# Side-chain swaps in a minibinder against a YD repeat-containing protein

A phenylalanine sits among the glutamates and valine of a β-strand in our target, a YD repeat-containing protein from Actinomycetes. A 79-residue minibinder is modelled against this strand. Every structure and binding effect described here is predicted by computation, not measured.

Target sequence: MVRYCFKWNYADSCPGDLLTEEEARSRDSAGEEYTAVLPPRDGTTAPVLVTVVRKTGVVVVTFLDEPGRKAAEYTFLKKTDPRLFLSRVSLWGYPTDEPGLRLSSSSWHETVNYREDGTVKRVVKNKVERSQEVFEYTDVPMDSQWEDLPVFGNYRSIARYERG

Starting binder: NIEAINAEISVEVTEAEAKRVARRLRELIRENPRDPNPILTVEELGEDESGEPVFSVAVRATRRLVNKVRDEIRRVLRE

Co-folded model of the target and the binder:
Amino acid sequence: MVRYCFKWNYADSCPGDLLTEEEARSRDSAGEEYTAVLPPRDGTTAPVLVTVVRKTGVVVVTFLDEPGRKAAEYTFLKKTDPRLFLSRVSLWGYPTDEPGLRLSSSSWHETVNYREDGTVKRVVKNKVERSQEVFEYTDVPMDSQWEDLPVFGNYRSIARYERG
Amino acid sequence: NIEAINAEISVEVTEAEAKRVARRLRELIRENPRDPNPILTVEELGEDESGEPVFSVAVRATRRLVNKVRDEIRRVLRE
């Protein structure tokens, strides 16, 4: 059962401002921001968050770890209606299992930026090792980066963790 | 297997660590002559909260060499 909110409360691992389905649908139709809260994937305990802003053509899928902290973020940008391109993947690791830790408390962070022309830039920051690594790639196949803009209420395809 | 056409690793370390790391990385670069143009940079960045100088040691190279550099930095800094 999909639930809706305006914004997720990361400190408390709960919806910040609950929306009824009718309110979320109205925001979707108007192109205003809302977040769909999906039930946990098989084998996990945390919801999947899908933030939709049709007016700007942005969909962000957020995956939480078991303590309820932001662990991965997929950013899709609309390129040609209704096609979205997965432009950025961010991953975070934390030094402990303490719930409610914010991104500034992560010990490790990876960001991968994708461009339609097949270029990819990957940045890995490791706070424990005080290191940063940058990798640049060309001629990367981009077929798996595409998604259709979700129809209200149906987020199964875009919310997939494993892609490609 | 897609390889990075350009890779870089940098670490923020103390002055003493920078000397040890940089010395070992110069050796590692010489041991890997097939990398076409490795660049090792050592820079003083300023001071930490305790007033001690902070250095950056960075290598820009192929992914294969950067992977070896990462492992070597880990080894040197554990000593």

The binder's first strand pairs with the target through backbone hydrogen bonds to Arg130, Gln132, Val134 and Glu136. Binder residues Ala4, Ala7 and Arg63 meet the phenylalanine, Phe135, while Arg70 and Arg74 on the second helix form salt bridges with target Glu133 and Glu129. Throughout, residues numbered above 100 are the target's and the rest are the binder's.

Each variant is built on the running best, initially the starting binder, and compared with it.

## V13T

Swapping the binder's Val13 for threonine is computed to be neutral. Neither residue keeps a steady hold on the target from this first-strand position. Neighboring Glu12 gains a backbone hydrogen bond to target Arg130, but the starting design remains the running best.

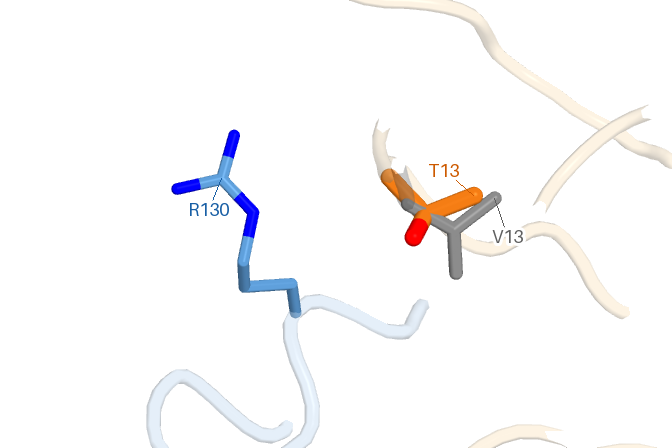
V13T is shown near target Arg130, with the old side chain gray, the new one orange and the target residue blue. Here and below, any dashes link polar atoms that lie close in one sampled model; the description keeps to bonds found in a majority of the models.

## V13F

Phenylalanine at the same position makes little computed difference. The ring finds no lasting target partner, and although binder Val66 now touches Phe135, Val13 stays.

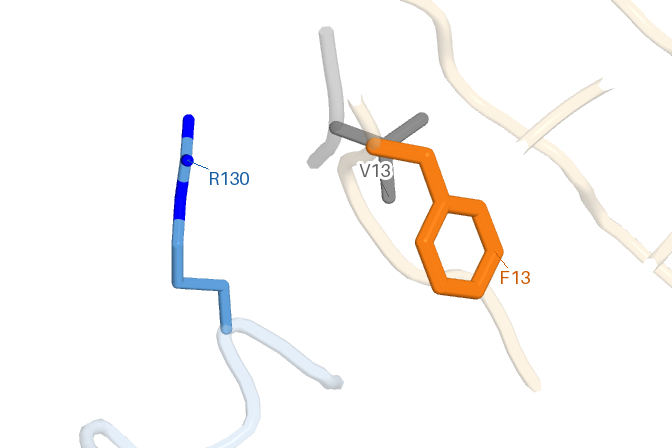
V13F is shown with target Arg130.

## E8P

Proline in place of the binder's Glu8 is computed to be strongly unfavorable. Glu8 pairs its backbone with target Val134, whereas the variant cannot be placed on the target with confidence. Proline lacks an amide hydrogen and restricts backbone shape, so it probably disrupts the middle of the strand pairing. The swap is dropped.

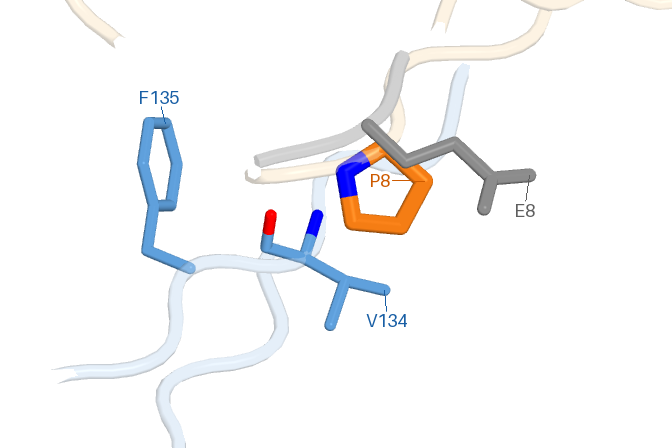
E8P is laid onto the earlier design's pose, with target Val134 and Phe135.

## S10R

Replacing Ser10 on the first strand with arginine is computed to be favorable, and this variant becomes the running best. Both residues make the same backbone hydrogen bond with target Gln132.

The new contacts lie elsewhere: binder Glu12 rests against Arg130 and forms a salt bridge with it, while binder Arg63 hydrogen-bonds to the backbone of Glu136. The benefit may therefore be indirect, or positive charge may suit this glutamate-rich stretch of the target.

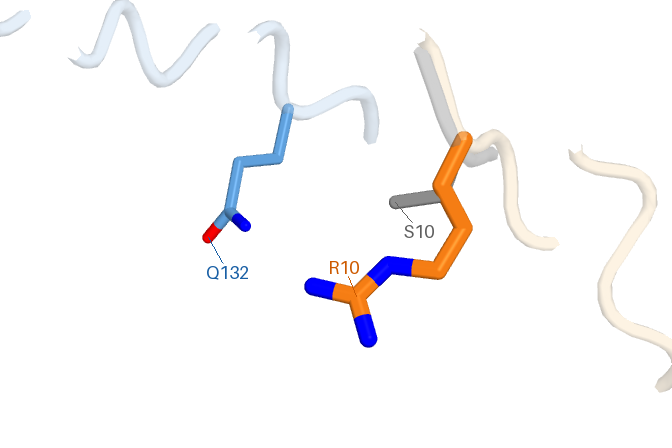
S10R is shown beside target Gln132.

## R63Q

Glutamine for Arg63, on the binder's second helix, is computed to be favorable. Arginine touches target Phe135 and Tyr137 and hydrogen-bonds to the Glu136 backbone. Glutamine keeps only the Phe135 contact.

Meanwhile, binder Ala4 settles against Phe135 and Tyr137, and Ile2 against Val140, although Glu12 loses its packing and salt bridge with Arg130. The shorter side chain plausibly leaves room for the binder's N-terminal loop to approach. R63Q joins S10R in the running best.

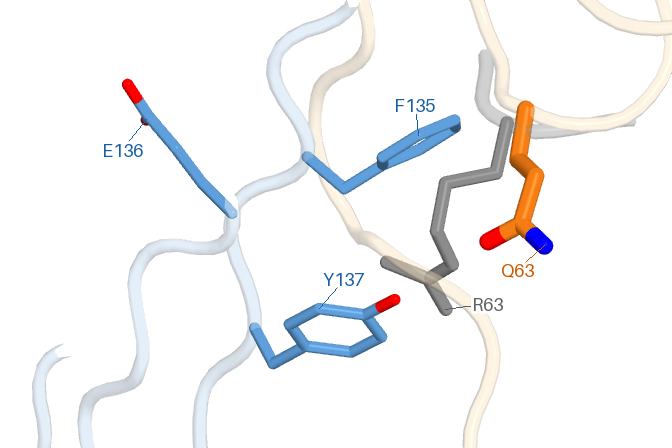
R63Q is shown with target Phe135, Glu136 and Tyr137.

## E8L

With leucine replacing Glu8, the computed effect is neutral. The backbone bond to target Val134 survives, and leucine adds a nonpolar contact with that valine. This suggests the backbone matters more here than the side chain. Glu8 is retained.

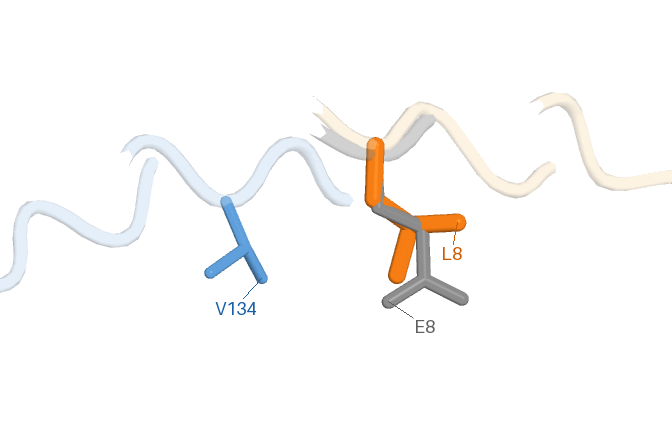
E8L is shown against target Val134.

## R10K

Exchanging Arg10 for lysine leaves predicted binding about the same. Lysine preserves both the positive charge and the backbone bond to target Gln132, so arginine's particular head group seems unnecessary. The running best keeps Arg10.

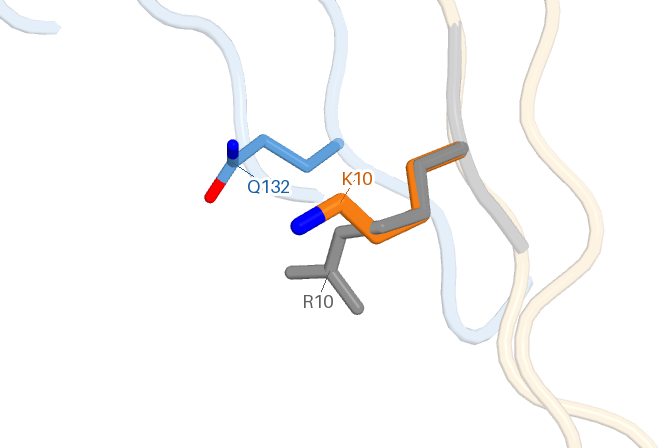
R10K is shown with target Gln132.

## I2L

The swap of Ile2 to leucine in the binder's N-terminal loop is computed to be neutral. Isoleucine touches target Val140, and leucine reaches Tyr137 as well. The wider contact brings no evident advantage, and Ile2 stays.

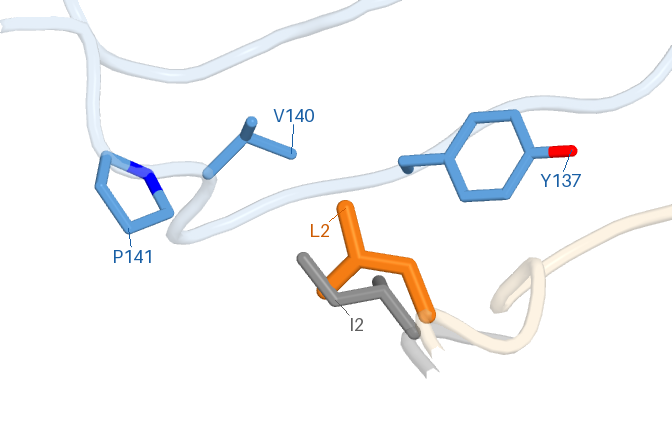
I2L is shown near target Tyr137, Val140 and Pro141.

## L77V

Shortening Leu77 on the second helix to valine has no clear computed effect. Leucine only grazes target Arg130, and valine makes no persistent contact. Arg130 trades its salt bridge with binder Glu17 for one with Glu12, perhaps an even exchange. The swap is not carried forward.

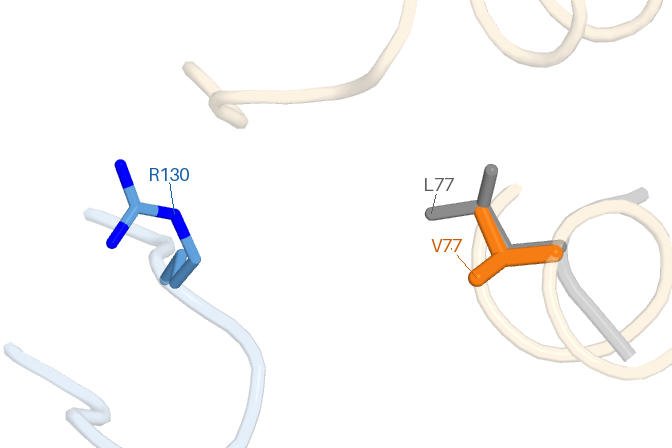
L77V is shown with target Arg130.

## I5F

Phenylalanine in place of first-strand Ile5 is computed to be neither favorable nor unfavorable. It keeps the backbone bond to target Glu136 and the contacts with Glu136 and Thr138. It also reaches Tyr137, while binder Asn6 stops resting against Glu136. The running best is unchanged.

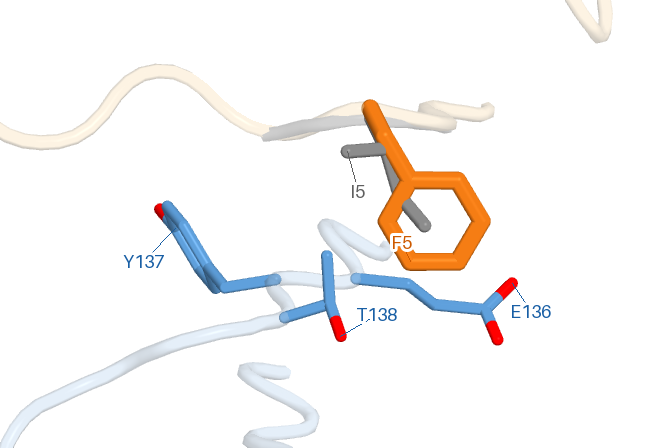
I5F is shown alongside target Glu136, Tyr137 and Thr138.

## R70Y

Changing Arg70 on the second helix to tyrosine is computed to be unfavorable. Both side chains lie against target Glu133, but only arginine forms a salt bridge with it. Losing that charge pair is the likely cost, and Arg70 is kept.

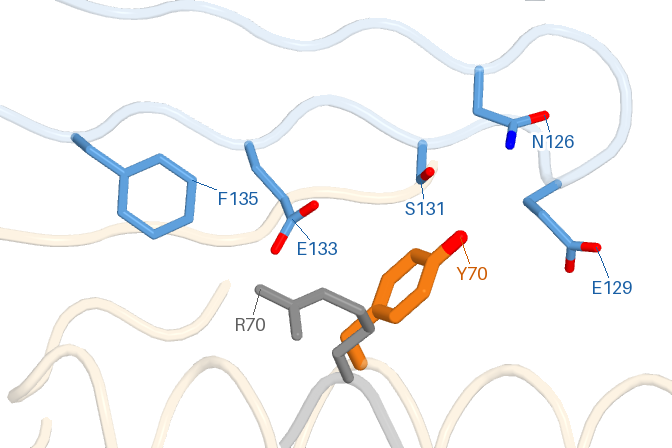
R70Y is shown with target Asn126, Glu129, Ser131, Glu133 and Phe135.

## V11Q

When first-strand Val11 becomes glutamine, the computed effect is unfavorable. Valine sits against target Ser131, whereas glutamine gives up that contact and hydrogen-bonds to the backbones of Glu129 and Arg130.

Binder Asn6 also loses its packing and a hydrogen bond with Glu136, and Arg130 switches partners from binder Glu17 to Glu12. A polar side chain must shed water to make hydrogen bonds, so the new ones may not repay the lost packing. Val11 remains.

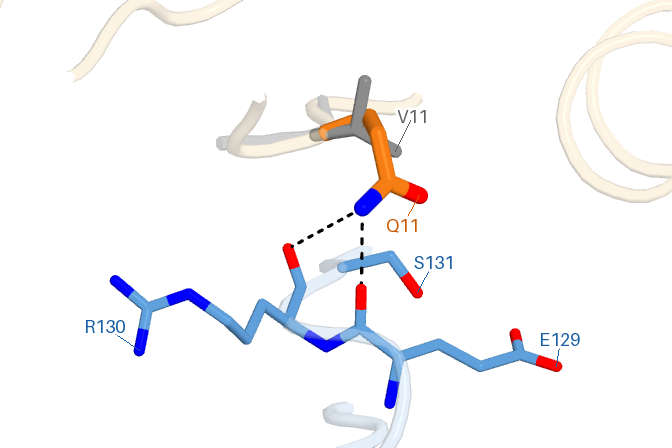
V11Q is shown near target Glu129, Arg130 and Ser131.

## E8R

Reversing the charge of Glu8 with arginine is computed to be neutral. Arginine holds the backbone bond to target Val134, leans on that valine and forms a salt bridge with Glu136. It also comes close to the target's positive Lys121, which may offset the attraction. The swap is set aside.

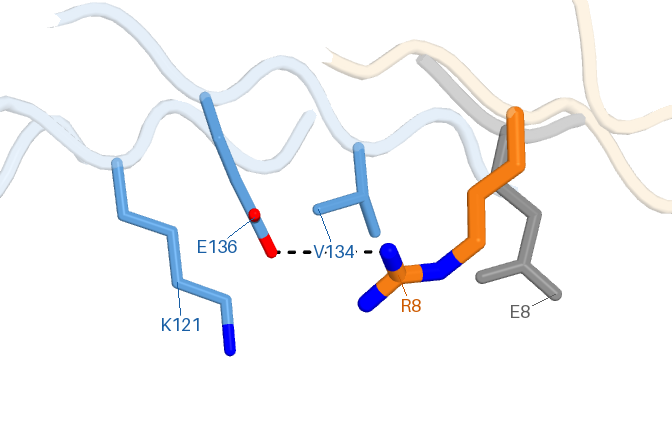
E8R is shown with target Lys121, Val134 and Glu136.

## A7M

Methionine for Ala7, on the first strand, is computed to be strongly unfavorable. Either residue touches target Phe135, but with methionine present, binder Gln63 loses its contact with the ring. The longer side chain probably crowds a space that fits a methyl group. Ala7 stays.

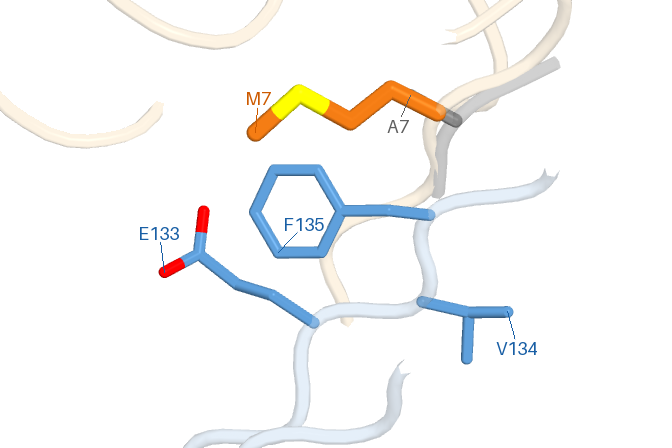
A7M is shown beside target Glu133, Val134 and Phe135.

## V11I

Extending Val11 to isoleucine produces little computed change. The contact with target Ser131 persists, although binder Glu17 loses its salt bridge to Arg130. Taken with the glutamine variant, this suggests a preference for a nonpolar, β-branched residue, a type well suited to strands. Valine is retained.

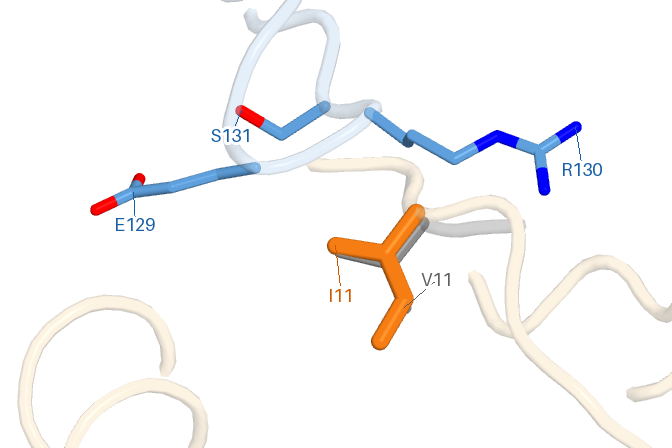
V11I is shown with target Glu129, Arg130 and Ser131.

## N6R

Arginine at first-strand Asn6 is computed to be neutral. Both residues lie against target Glu136 and pair with its backbone. Arginine replaces asparagine's additional hydrogen bond with a salt bridge, apparently of similar worth, and the running best keeps Asn6.

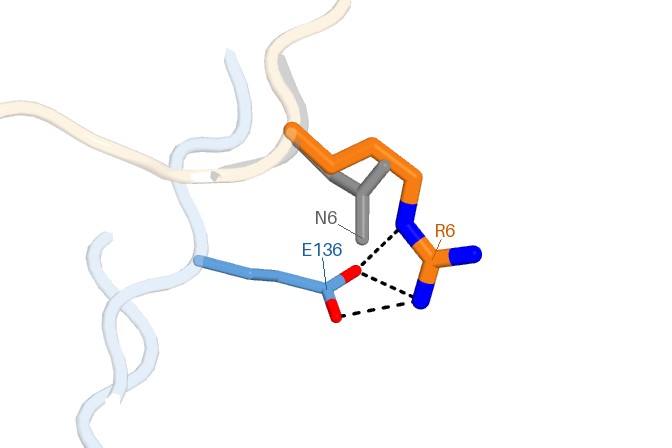
N6R is shown against target Glu136.

## The design with S10R and R63Q

The best design overall carries S10R and R63Q. Together they are computed to be strongly favorable relative to the start, and the interface is predicted with confidence.

Final binder: NIEAINAEIRVEVTEAEAKRVARRLRELIRENPRDPNPILTVEELGEDESGEPVFSVAVRATQRLVNKVRDEIRRVLRE

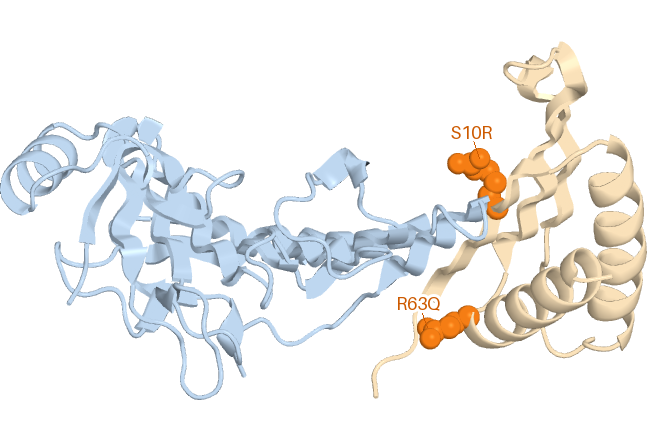
The final complex shows the target in pale blue and the binder in pale orange, with the S10R and R63Q side chains as orange spheres.

## What this target wants from a binder

The predictions favor an unbroken strand pairing, with binder positions 5, 6, 8, 10 and 12 bonded to the target backbone from Glu136 to Arg130. Position 8 accepts glutamate, leucine or arginine, but proline should be avoided.

Around target Phe135, they favor a small alanine at binder position 7 over bulky methionine, and glutamine over arginine at 63, with Ala4 beside the ring and a nonpolar residue at 2 against Val140. Position 11 fares better with valine or isoleucine against Ser131 than with glutamine.

They also favor arginine or lysine at position 10, and arginine rather than tyrosine at 70, facing target Glu133. Binder Arg74 pairs with Glu129 and Ile9 touches Glu133, though neither is tested by a swap. Extra contacts at positions 2, 5 and 8 bring no clear predicted gain, so the priorities are backbone pairing, an uncrowded Phe135 and well-placed positive charge.